Engineer: The target is the cyclic-phosphate processing Receiver domain-containing protein from unclassified Caudoviricetes.

Target sequence: MKIWVDDERPMPWTDGIRDITRIHATTSEEAIQWLEAWRRNNAQRDRPLGYMVDEVSLDHDLGGDDTGMKVLDWMIEHEVWPQELTIHTSNPPARKQMLAAANAEAPEWVNISVIYDHLKKEDSE

Starting nanobody, numbered sequentially along the chain: EVQLVESGGGLVQTGDSLRLSCAASGSTGIILIPAWFRQAPGKQRELVARVDILGYKDYADFAKVRFTISRDTAKQTVYLQMSSLRPEDTAVYYCAVLAVPGLYWGQGTQVTVSS

In silico complex, binder last:
Amino acid sequence: MKIWVDDERPMPWTDGIRDITRIHATTSEEAIQWLEAWRRNNAQRDRPLGYMVDEVSLDHDLGGDDTGMKVLDWMIEHEVWPQELTIHTSNPPARKQMLAAANAEAPEWVNISVIYDHLKKEDSE
Amino acid sequence: EVQLVESGGGLVQTGDSLRLSCAASGSTGIILIPAWFRQAPGKQRELVARVDILGYKDYADFAKVRFTISRDTAKQTVYLQMSSLRPEDTAVYYCAVLAVPGLYWGQGTQVTVSS
């Protein structure tokens, strides 16, 4: 499951209607509901899996007082992490704050990256 | 583990209605997104409809007016009500669910619409 958290911009991956494994959340509350549902589903399995959500991509500014930082704080508190955590906000102070928090709290196996626009980050060397 | 069994397919005439059912069994998780897909001969599998945990229902353009997805959480069953069926709706219809660890598929049920 991949989650795109943005109040305005569409997912970069696929048409969401064609691929039910791609989630567009427009608020922090919606994103948290999806992460909570995933966590609860895994916990109810006879053998809970050790792997996490494939990707979460966060904008910061989600309209009004709502922010992607609320999603990151929830992930830190509940120890729910994706394989790939992407920060795609164009807000430089918020991007710096979110990167610092994610790098400090995320398990070592989490891949943390930044997208400077709505496209995925530059290809690595 | 989730297992999916579709039923309700068959041979019908243009203009008829059909109700497809998908019974989910196995692991006692929350099914995050139940969906219906279809595949006509020689074509790629395409989404028909989905419903998510937030209650949003999304339909392919061909299905928006004529088809309705619903779920019965108590029975762990997903339905596709199809009306005003046309020969171009002839396909194998698949139930799919997003759950942990990922996407699960049924074996499919054939729907054939004669002119």
């Amino acid at each position: 499951m991949k989650i795109w958290v943005d109040d305005e911009r569409p997912m970069p991956w696929t048409d969401g209607i064609r691929d039910i494994t791609r989630i567009h959340a427009t608020t922090s509350e919606e994103a948290i509901q999806w992460l909570e549902a995933w966590r609860r589903n895994n916990a109810q399995r006879d053998r809970p899996l050790g792997y996490m959500v494939d990707e979460v991509s966060l904008d910061h500014d989600l309209g009004g007082d709502d922010t992607g930082m609320k999603v990151l704080d929830w992930m830190i508190e509940h120890e729910v992490w994706p394989q790939e955590l992407t920060i795609h906000t164009s807000n430089p102070p918020a991007r710096k704050q979110m990167l610092a928090a994610a790098n400090a709290e995320a398990p070592e196996w989490v891949n943390i990256s930044v997208i400077y626009d709505h496209l995925k980050k530059e290809d690595s060397e | 583990e989730v297992q999916l069994v579709e039923s309700g397919g068959g041979l019908v005439q243009t203009g008829d209605s059909l109700r497809l059912s998908c019974a989910a069994s196995g692991s006692t998780g929350i099914i995050l997104i139940p969906a219906w897909f279809r595949q006509a001969p020689g074509k790629q599998r395409e989404l028909v409809a989905r419903v998510d945990i937030l209650g949003y229902k999304d339909y392919a353009d061909f299905a928006k007016v004529r088809f309705t997805i619903s779920r019965d959480t108590a029975k762990q069953t997903v339905y596709l009500q199809m009306s005003s069926l046309r020969p171009e709706d002839t396909a194998v219809y698949y139930c799919a669910v997003l759950a942990v660890p990922g996407l699960y598929w049924g074996q499919g049920t054939q729907v054939t619409v004669s002119s």

Analyst: All structures and binding effects here are predicted, not measured.

Engineer: The first step pairs G29S and L32F in the binder's CDR1. G29 grazes target N41 and Q44, while L32 rests on target A37 and W38. Would this improve on our reference, the starting design?

Analyst: No, it is a large predicted setback, with no reliable pose. Phenylalanine may crowd the target helix, or the loop may need glycine's flexibility.

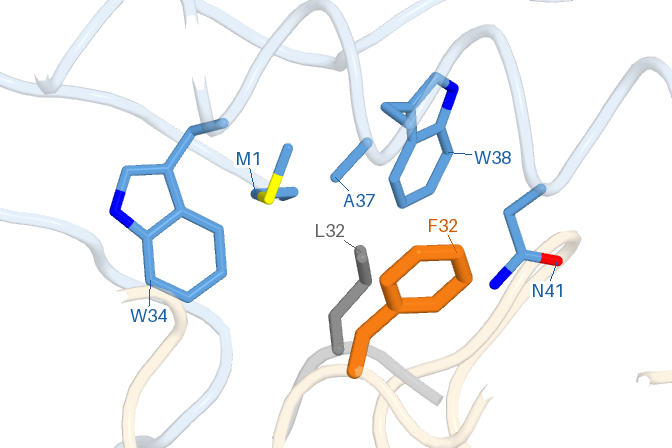
L32F overlaid on the reference pose near target A37 and W38, with the old side chain gray, the new one orange and target residues blue. Here and below, any dashes link polar atoms that lie close in one sampled model; only those that persist from model to model count as bonds in the text.

Engineer: Next, L32Y comes with A99L in CDR3, where A99 brushes target W38 and N41. Does that at least match the reference?

Analyst: No, it is predicted to fall far short, with no dependable placement. Both substitutions add bulk beside target W38, so crowding is plausible, though neither is isolated.

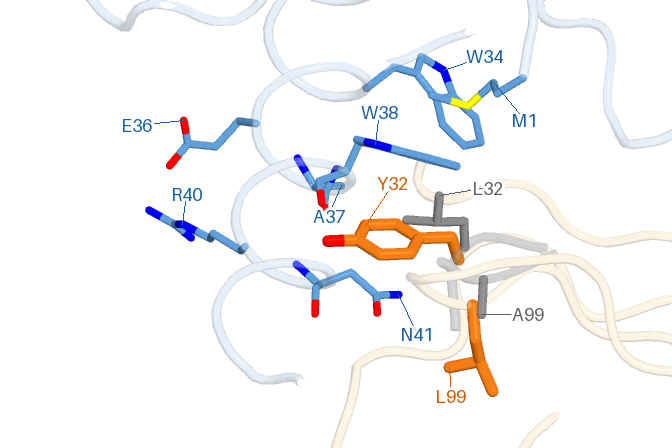
L32Y and A99L overlaid on the reference pose near target A37, W38 and N41.

Engineer: I31Q changes a CDR1 residue that only skims target N41. Is binding tighter or looser?

Analyst: Much looser in the prediction, and the pose is uncertain. So faint a contact doesn't explain that; isoleucine may instead support the loop's shape.

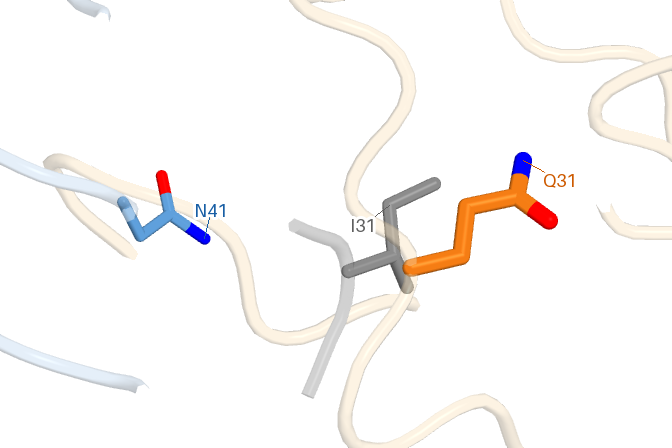
I31Q overlaid on the reference pose beside target N41.

Engineer: L98 in CDR3 lies against target M1 and T21. What would you expect from L98D?

Analyst: Probably much weaker binding, as no convincing complex emerges. Aspartate likely trades hydrophobic contact for a charge that is costly to shield from water.

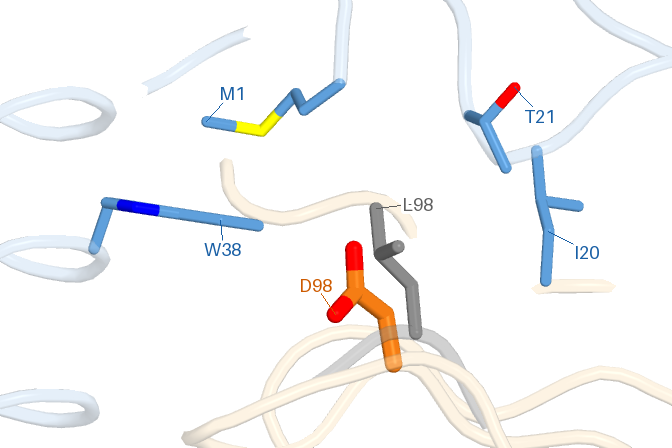
L98D overlaid on the reference pose near target M1, I20 and T21.

Engineer: I33 in CDR1 contacts target I20 and W34. Would I33V bind better or worse?

Analyst: Better, by prediction, so it becomes the reference. Valine keeps both contacts, and binder R50 gains a hydrogen bond to the backbone of target I17, although binder L54 loses target W34. Removing one carbon may let the surfaces settle together while keeping this spot hydrophobic.

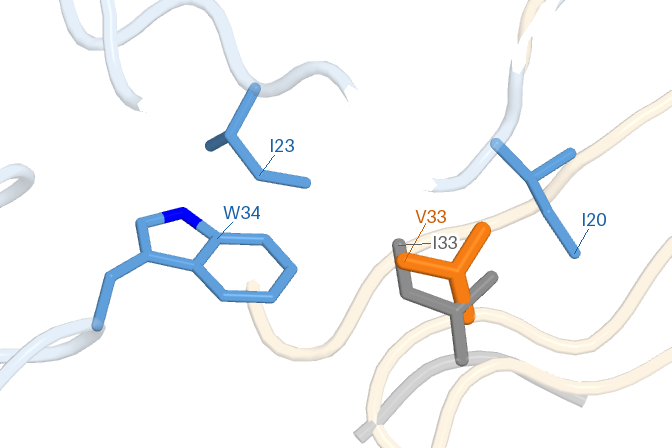
I33V with target I20, I23 and W34.

Engineer: P101 in CDR3 sits against target loop residues R45 and L49. Would P101N be an improvement?

Analyst: No, a large predicted setback. Asparagine only brushes those two and target G50 and Y51. Binder R50 loses its bond to target I17, and binder D58 and L98 lose target I17 and M1, respectively. Proline's rigid ring may help position the whole binder.

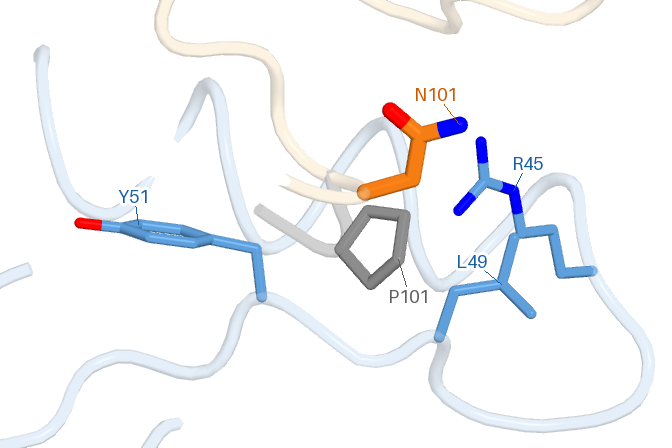
P101N with target R45, L49 and Y51.

Engineer: Now take G29M with R50P. G29 skims target N41 and Q44; R50 in CDR2 covers target I20 and hydrogen-bonds to the backbone of target I17 and R22. Does the pair clear the reference's bar?

Analyst: No, it is predicted to miss widely, without a credible pose. Proline cannot make arginine's bonds and may distort the binder's backbone, though G29M could contribute too.

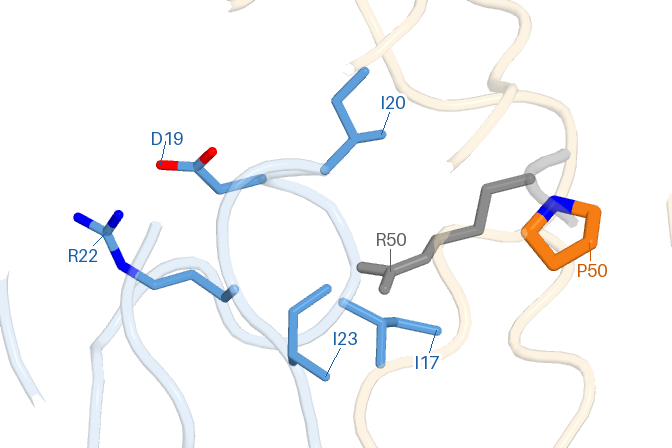
R50P overlaid on the reference pose near target I17, I20 and R22.

Engineer: D58 in CDR2 touches target I17. Does D58H bind more tightly or more loosely?

Analyst: Far more loosely, as modelled, with no trustworthy pose. The ring may fit poorly, or the negative charge may matter, but that contact doesn't settle it.

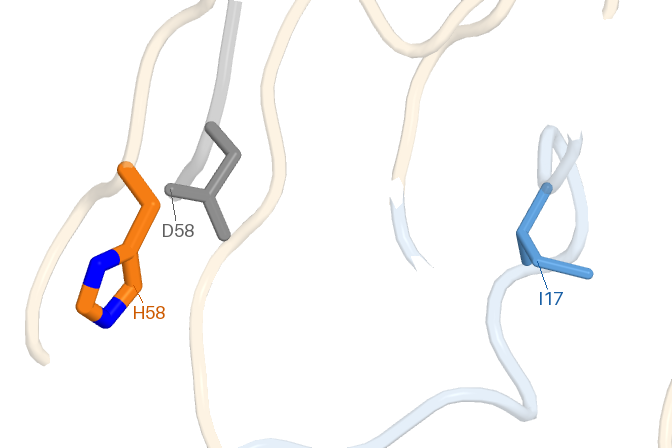
D58H beside target I17.

Engineer: D52E and L54R are both in CDR2. D52 meets target W34, and L54 meets target E30 and Q33. What should they do to binding?

Analyst: Probably weaken it greatly; the placement becomes unreliable. Arginine could in principle pair with target E30, but both side chains grow longer and may not fit against the helix.

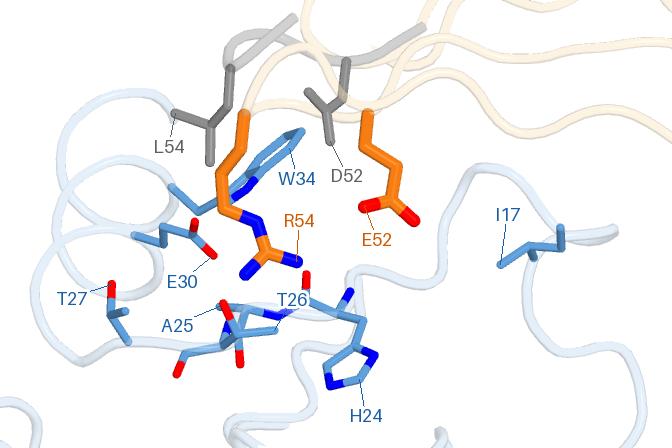
D52E and L54R overlaid on the reference pose near target E30 and W34.

Engineer: L103 in CDR3 contacts target I20 and T21. Is L103V better or worse?

Analyst: Better in the prediction, and it joins I33V in the reference. Valine holds target I20 but lets go of T21. Binder L32 gains packing against target W38, while binder A35 loses target I20. A smaller hydrophobic group may allow a more favorable seating.

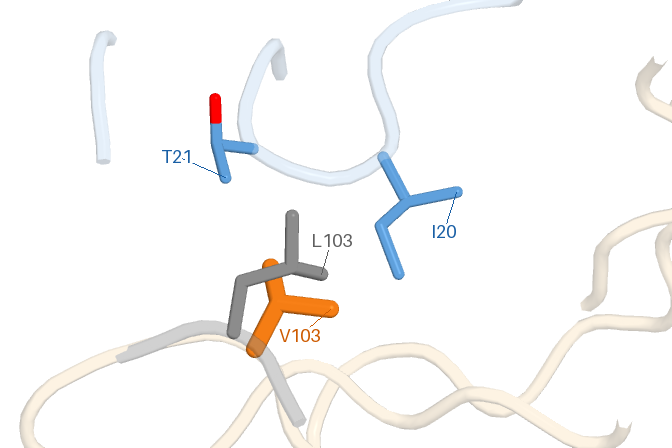
L103V with target I20 and T21.

Engineer: Would L54S with Y59E improve things? In CDR2, L54 rests on target E30 and Q33, and Y59 grazes target I17.

Analyst: No, the predicted setback is large. Serine hardly reaches target Q33, glutamate makes no lasting contact, and binder Y56 loses its packing and hydrogen bond with target E30. New contacts from binder A35 to target I20 and binder I53 to target Q33 evidently don't compensate. Loosening around target E30 is a plausible cause, but either substitution could be responsible.

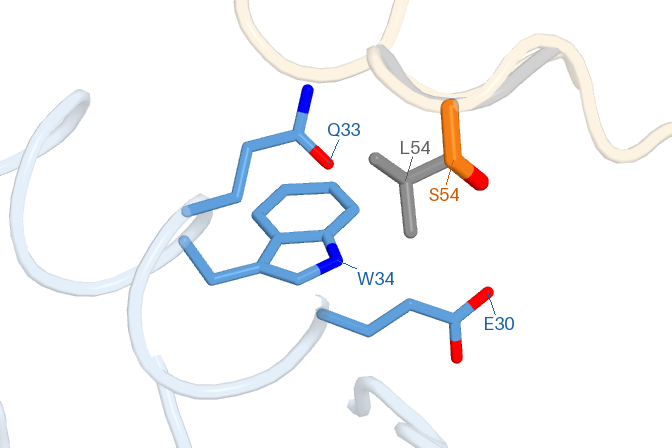
L54S with target E30, Q33 and W34.

Engineer: P101N comes up on the current reference, where proline contacts target R45. Does it hold level here?

Analyst: No, it is predicted to fall well below. Asparagine keeps that contact, yet binder L32 loses target W38. Losses elsewhere in both backgrounds suggest that proline matters for loop shape.

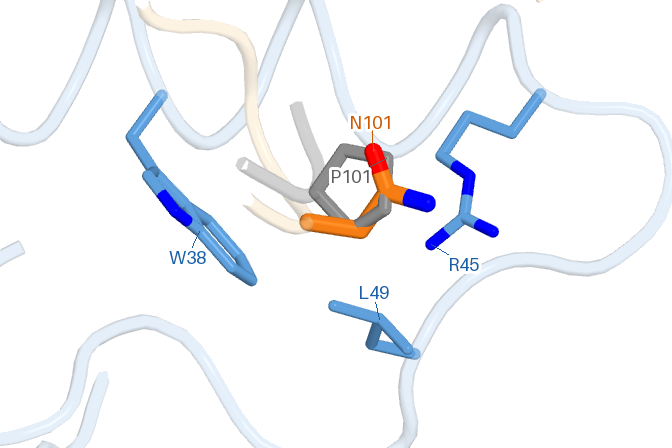
P101N with target W38, R45 and L49.

Engineer: V100 in CDR3 nestles among target W38, N41, N42 and R45. Is V100T tighter or looser?

Analyst: Neither; predicted binding is about the same, so the reference stays. Threonine touches those residues and target L49 only lightly. It has valine's branched shape, and these partly polar surroundings probably tolerate its hydroxyl.

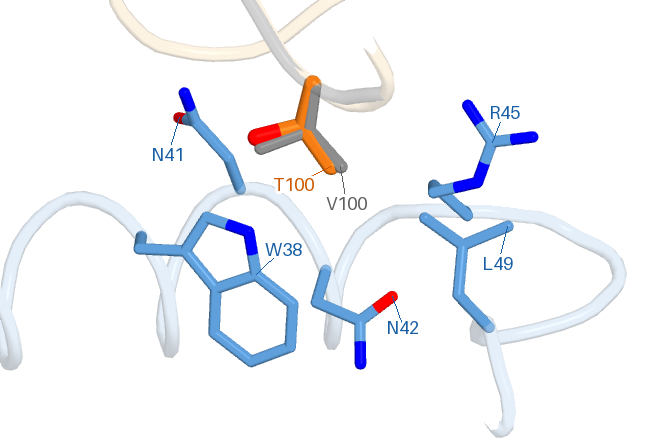
V100T with target W38, N41, N42, R45 and L49.

Engineer: What would you expect from L54M alone, given leucine's contacts with target E30 and Q33?

Analyst: Probably no real change, and it isn't kept. Methionine retains both and reaches target W34. A similarly sized hydrophobic chain seems to serve equally well, and the extra contact brings no clear gain.

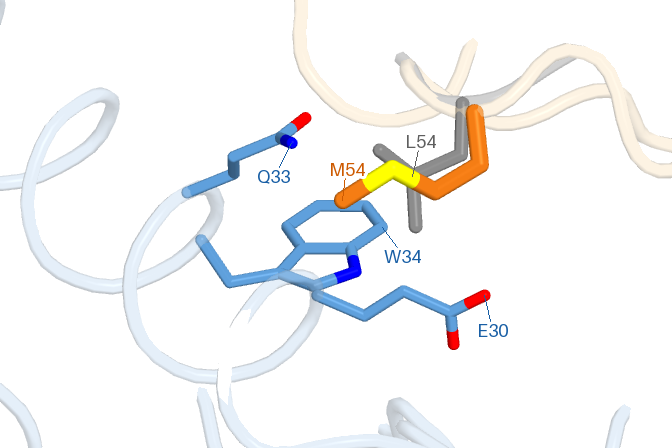
L54M with target E30, Q33 and W34.

Engineer: Next, I53F accompanies V100T. I53 in CDR2 touches target W34, and V100 sits among target W38, N41, N42 and R45. Better or worse?

Analyst: Better, as computed, and both enter the reference. Phenylalanine spans target Q33, W34 and A37, while threonine keeps valine's partners. Since V100T alone was neutral, the gain probably comes from the ring covering more of the helix.

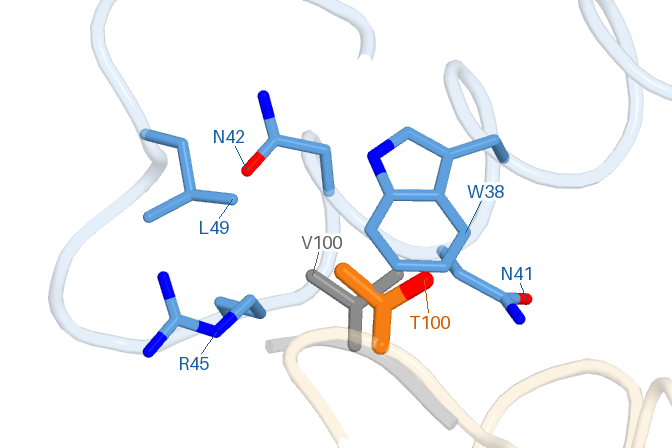
V100T in the double variant, with target W38, N41, N42 and R45.

Engineer: Binder D52 lies against target W34. Would D52W give us an improvement?

Analyst: No, a large predicted setback, with no well-defined pose. Two tryptophans can pack together, but there may be no room here, or aspartate may have a role that the ring cannot fill.

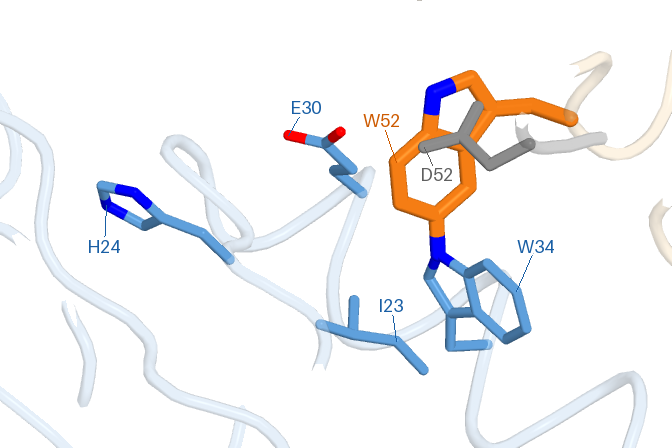
D52W overlaid on the reference pose near target H24, E30 and W34.

Engineer: D52A shrinks that same neighbor of target W34. Is it at least as good as the reference?

Analyst: No, it is predicted to be far worse, again without a reliable pose. Crowding alone therefore can't explain this position. Aspartate's short, charged side chain may organize CDR2, though its target contact doesn't establish that.

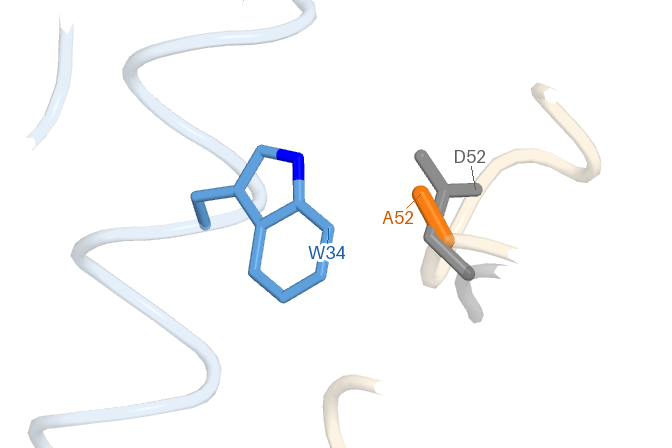
D52A overlaid on the reference pose beside target W34.

Engineer: Consider R50S with F53L. Binder R50 now hydrogen-bonds to the backbone of target I17, D19 and R22 and lies over I17 and I20. Binder F53 covers target Q33, W34 and A37. Tighter or looser?

Analyst: Much looser, by prediction. Serine loses those bonds and just grazes target I20, while leucine gives up target Q33. Binder L32, L47 and Y56 lose packing against target W34, I17 and E30, respectively, although binder D58 gains a salt bridge to target R18. Losing arginine's anchoring probably matters, but F53L isn't separated from it.

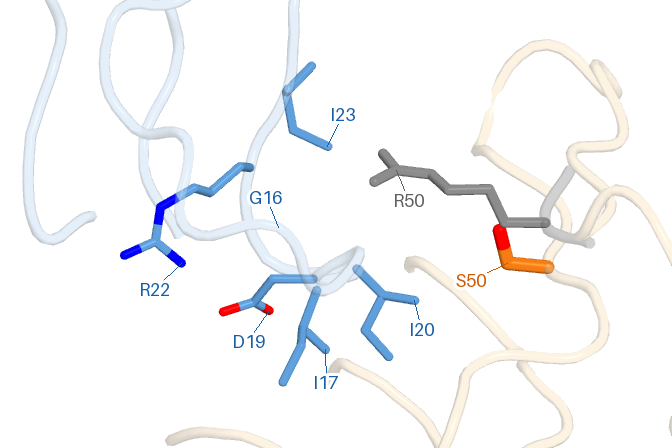
R50S with target I17, D19, I20 and R22.

Engineer: Binder T100 contacts target W38, N41, N42 and R45. What would T100Q do?

Analyst: Probably weaken binding, so the reference stands. Glutamine keeps those partners, but binder L98 loses target M1. With valine and threonine both tolerated, the longer chain may be nudging CDR3 out of place.

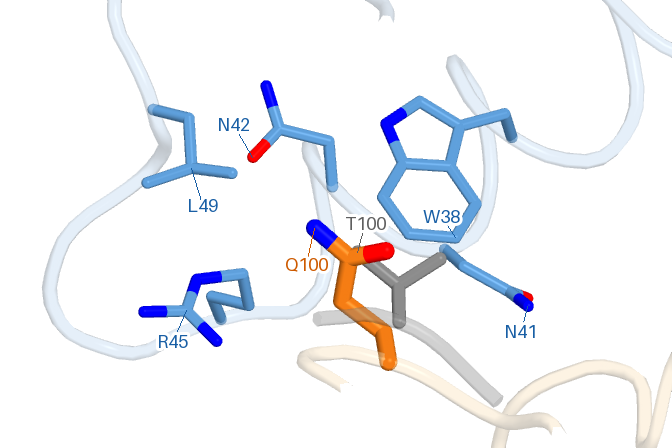
T100Q with target W38, N41, N42, R45 and L49.

Engineer: Which design is best overall?

Analyst: The one carrying I33V, I53F, V100T and L103V. It is predicted to bind far better than the start, with a confidently modelled interface.

Its sequence: EVQLVESGGGLVQTGDSLRLSCAASGSTGIILVPAWFRQAPGKQRELVARVDFLGYKDYADFAKVRFTISRDTAKQTVYLQMSSLRPEDTAVYYCAVLATPGVYWGQGTQVTVSS

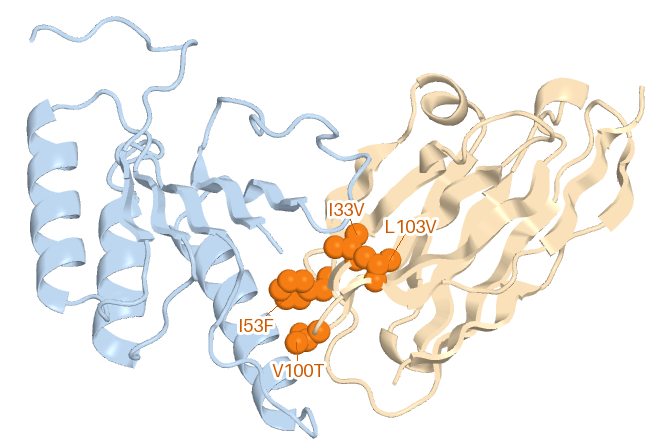
The final complex, with the target pale blue, the binder pale orange and the changed side chains as orange spheres.

Engineer: So what does this target want from a binder?

Analyst: The predictions favor hydrophobic coverage of two patches. Around target I20, binder V33, A35, framework F37, L98 and V103 gather, with valine preferred at 33 and 103. Binder R50 adds hydrogen bonds to the target backbone there, while binder L47 and D58 meet target I17.

Along the target helix, they favor an aromatic ring at binder 53 over target Q33, W34 and A37, leucine or methionine at binder 54, and aspartate at binder 52. Binder L32 contacts target W34 and W38, binder Y56 hydrogen-bonds to target E30, and the backbone of binder I30 bonds to target N41. In CDR3, a small branched residue suits 100, followed by proline.

They disfavor a negative charge at binder 98, glutamine at 31 or 100, asparagine at 101, histidine at 58, and either tryptophan or alanine at 52. Aromatics at 32, serine or arginine at 54, and replacing G29 or R50 also look risky, though each appears only alongside another substitution.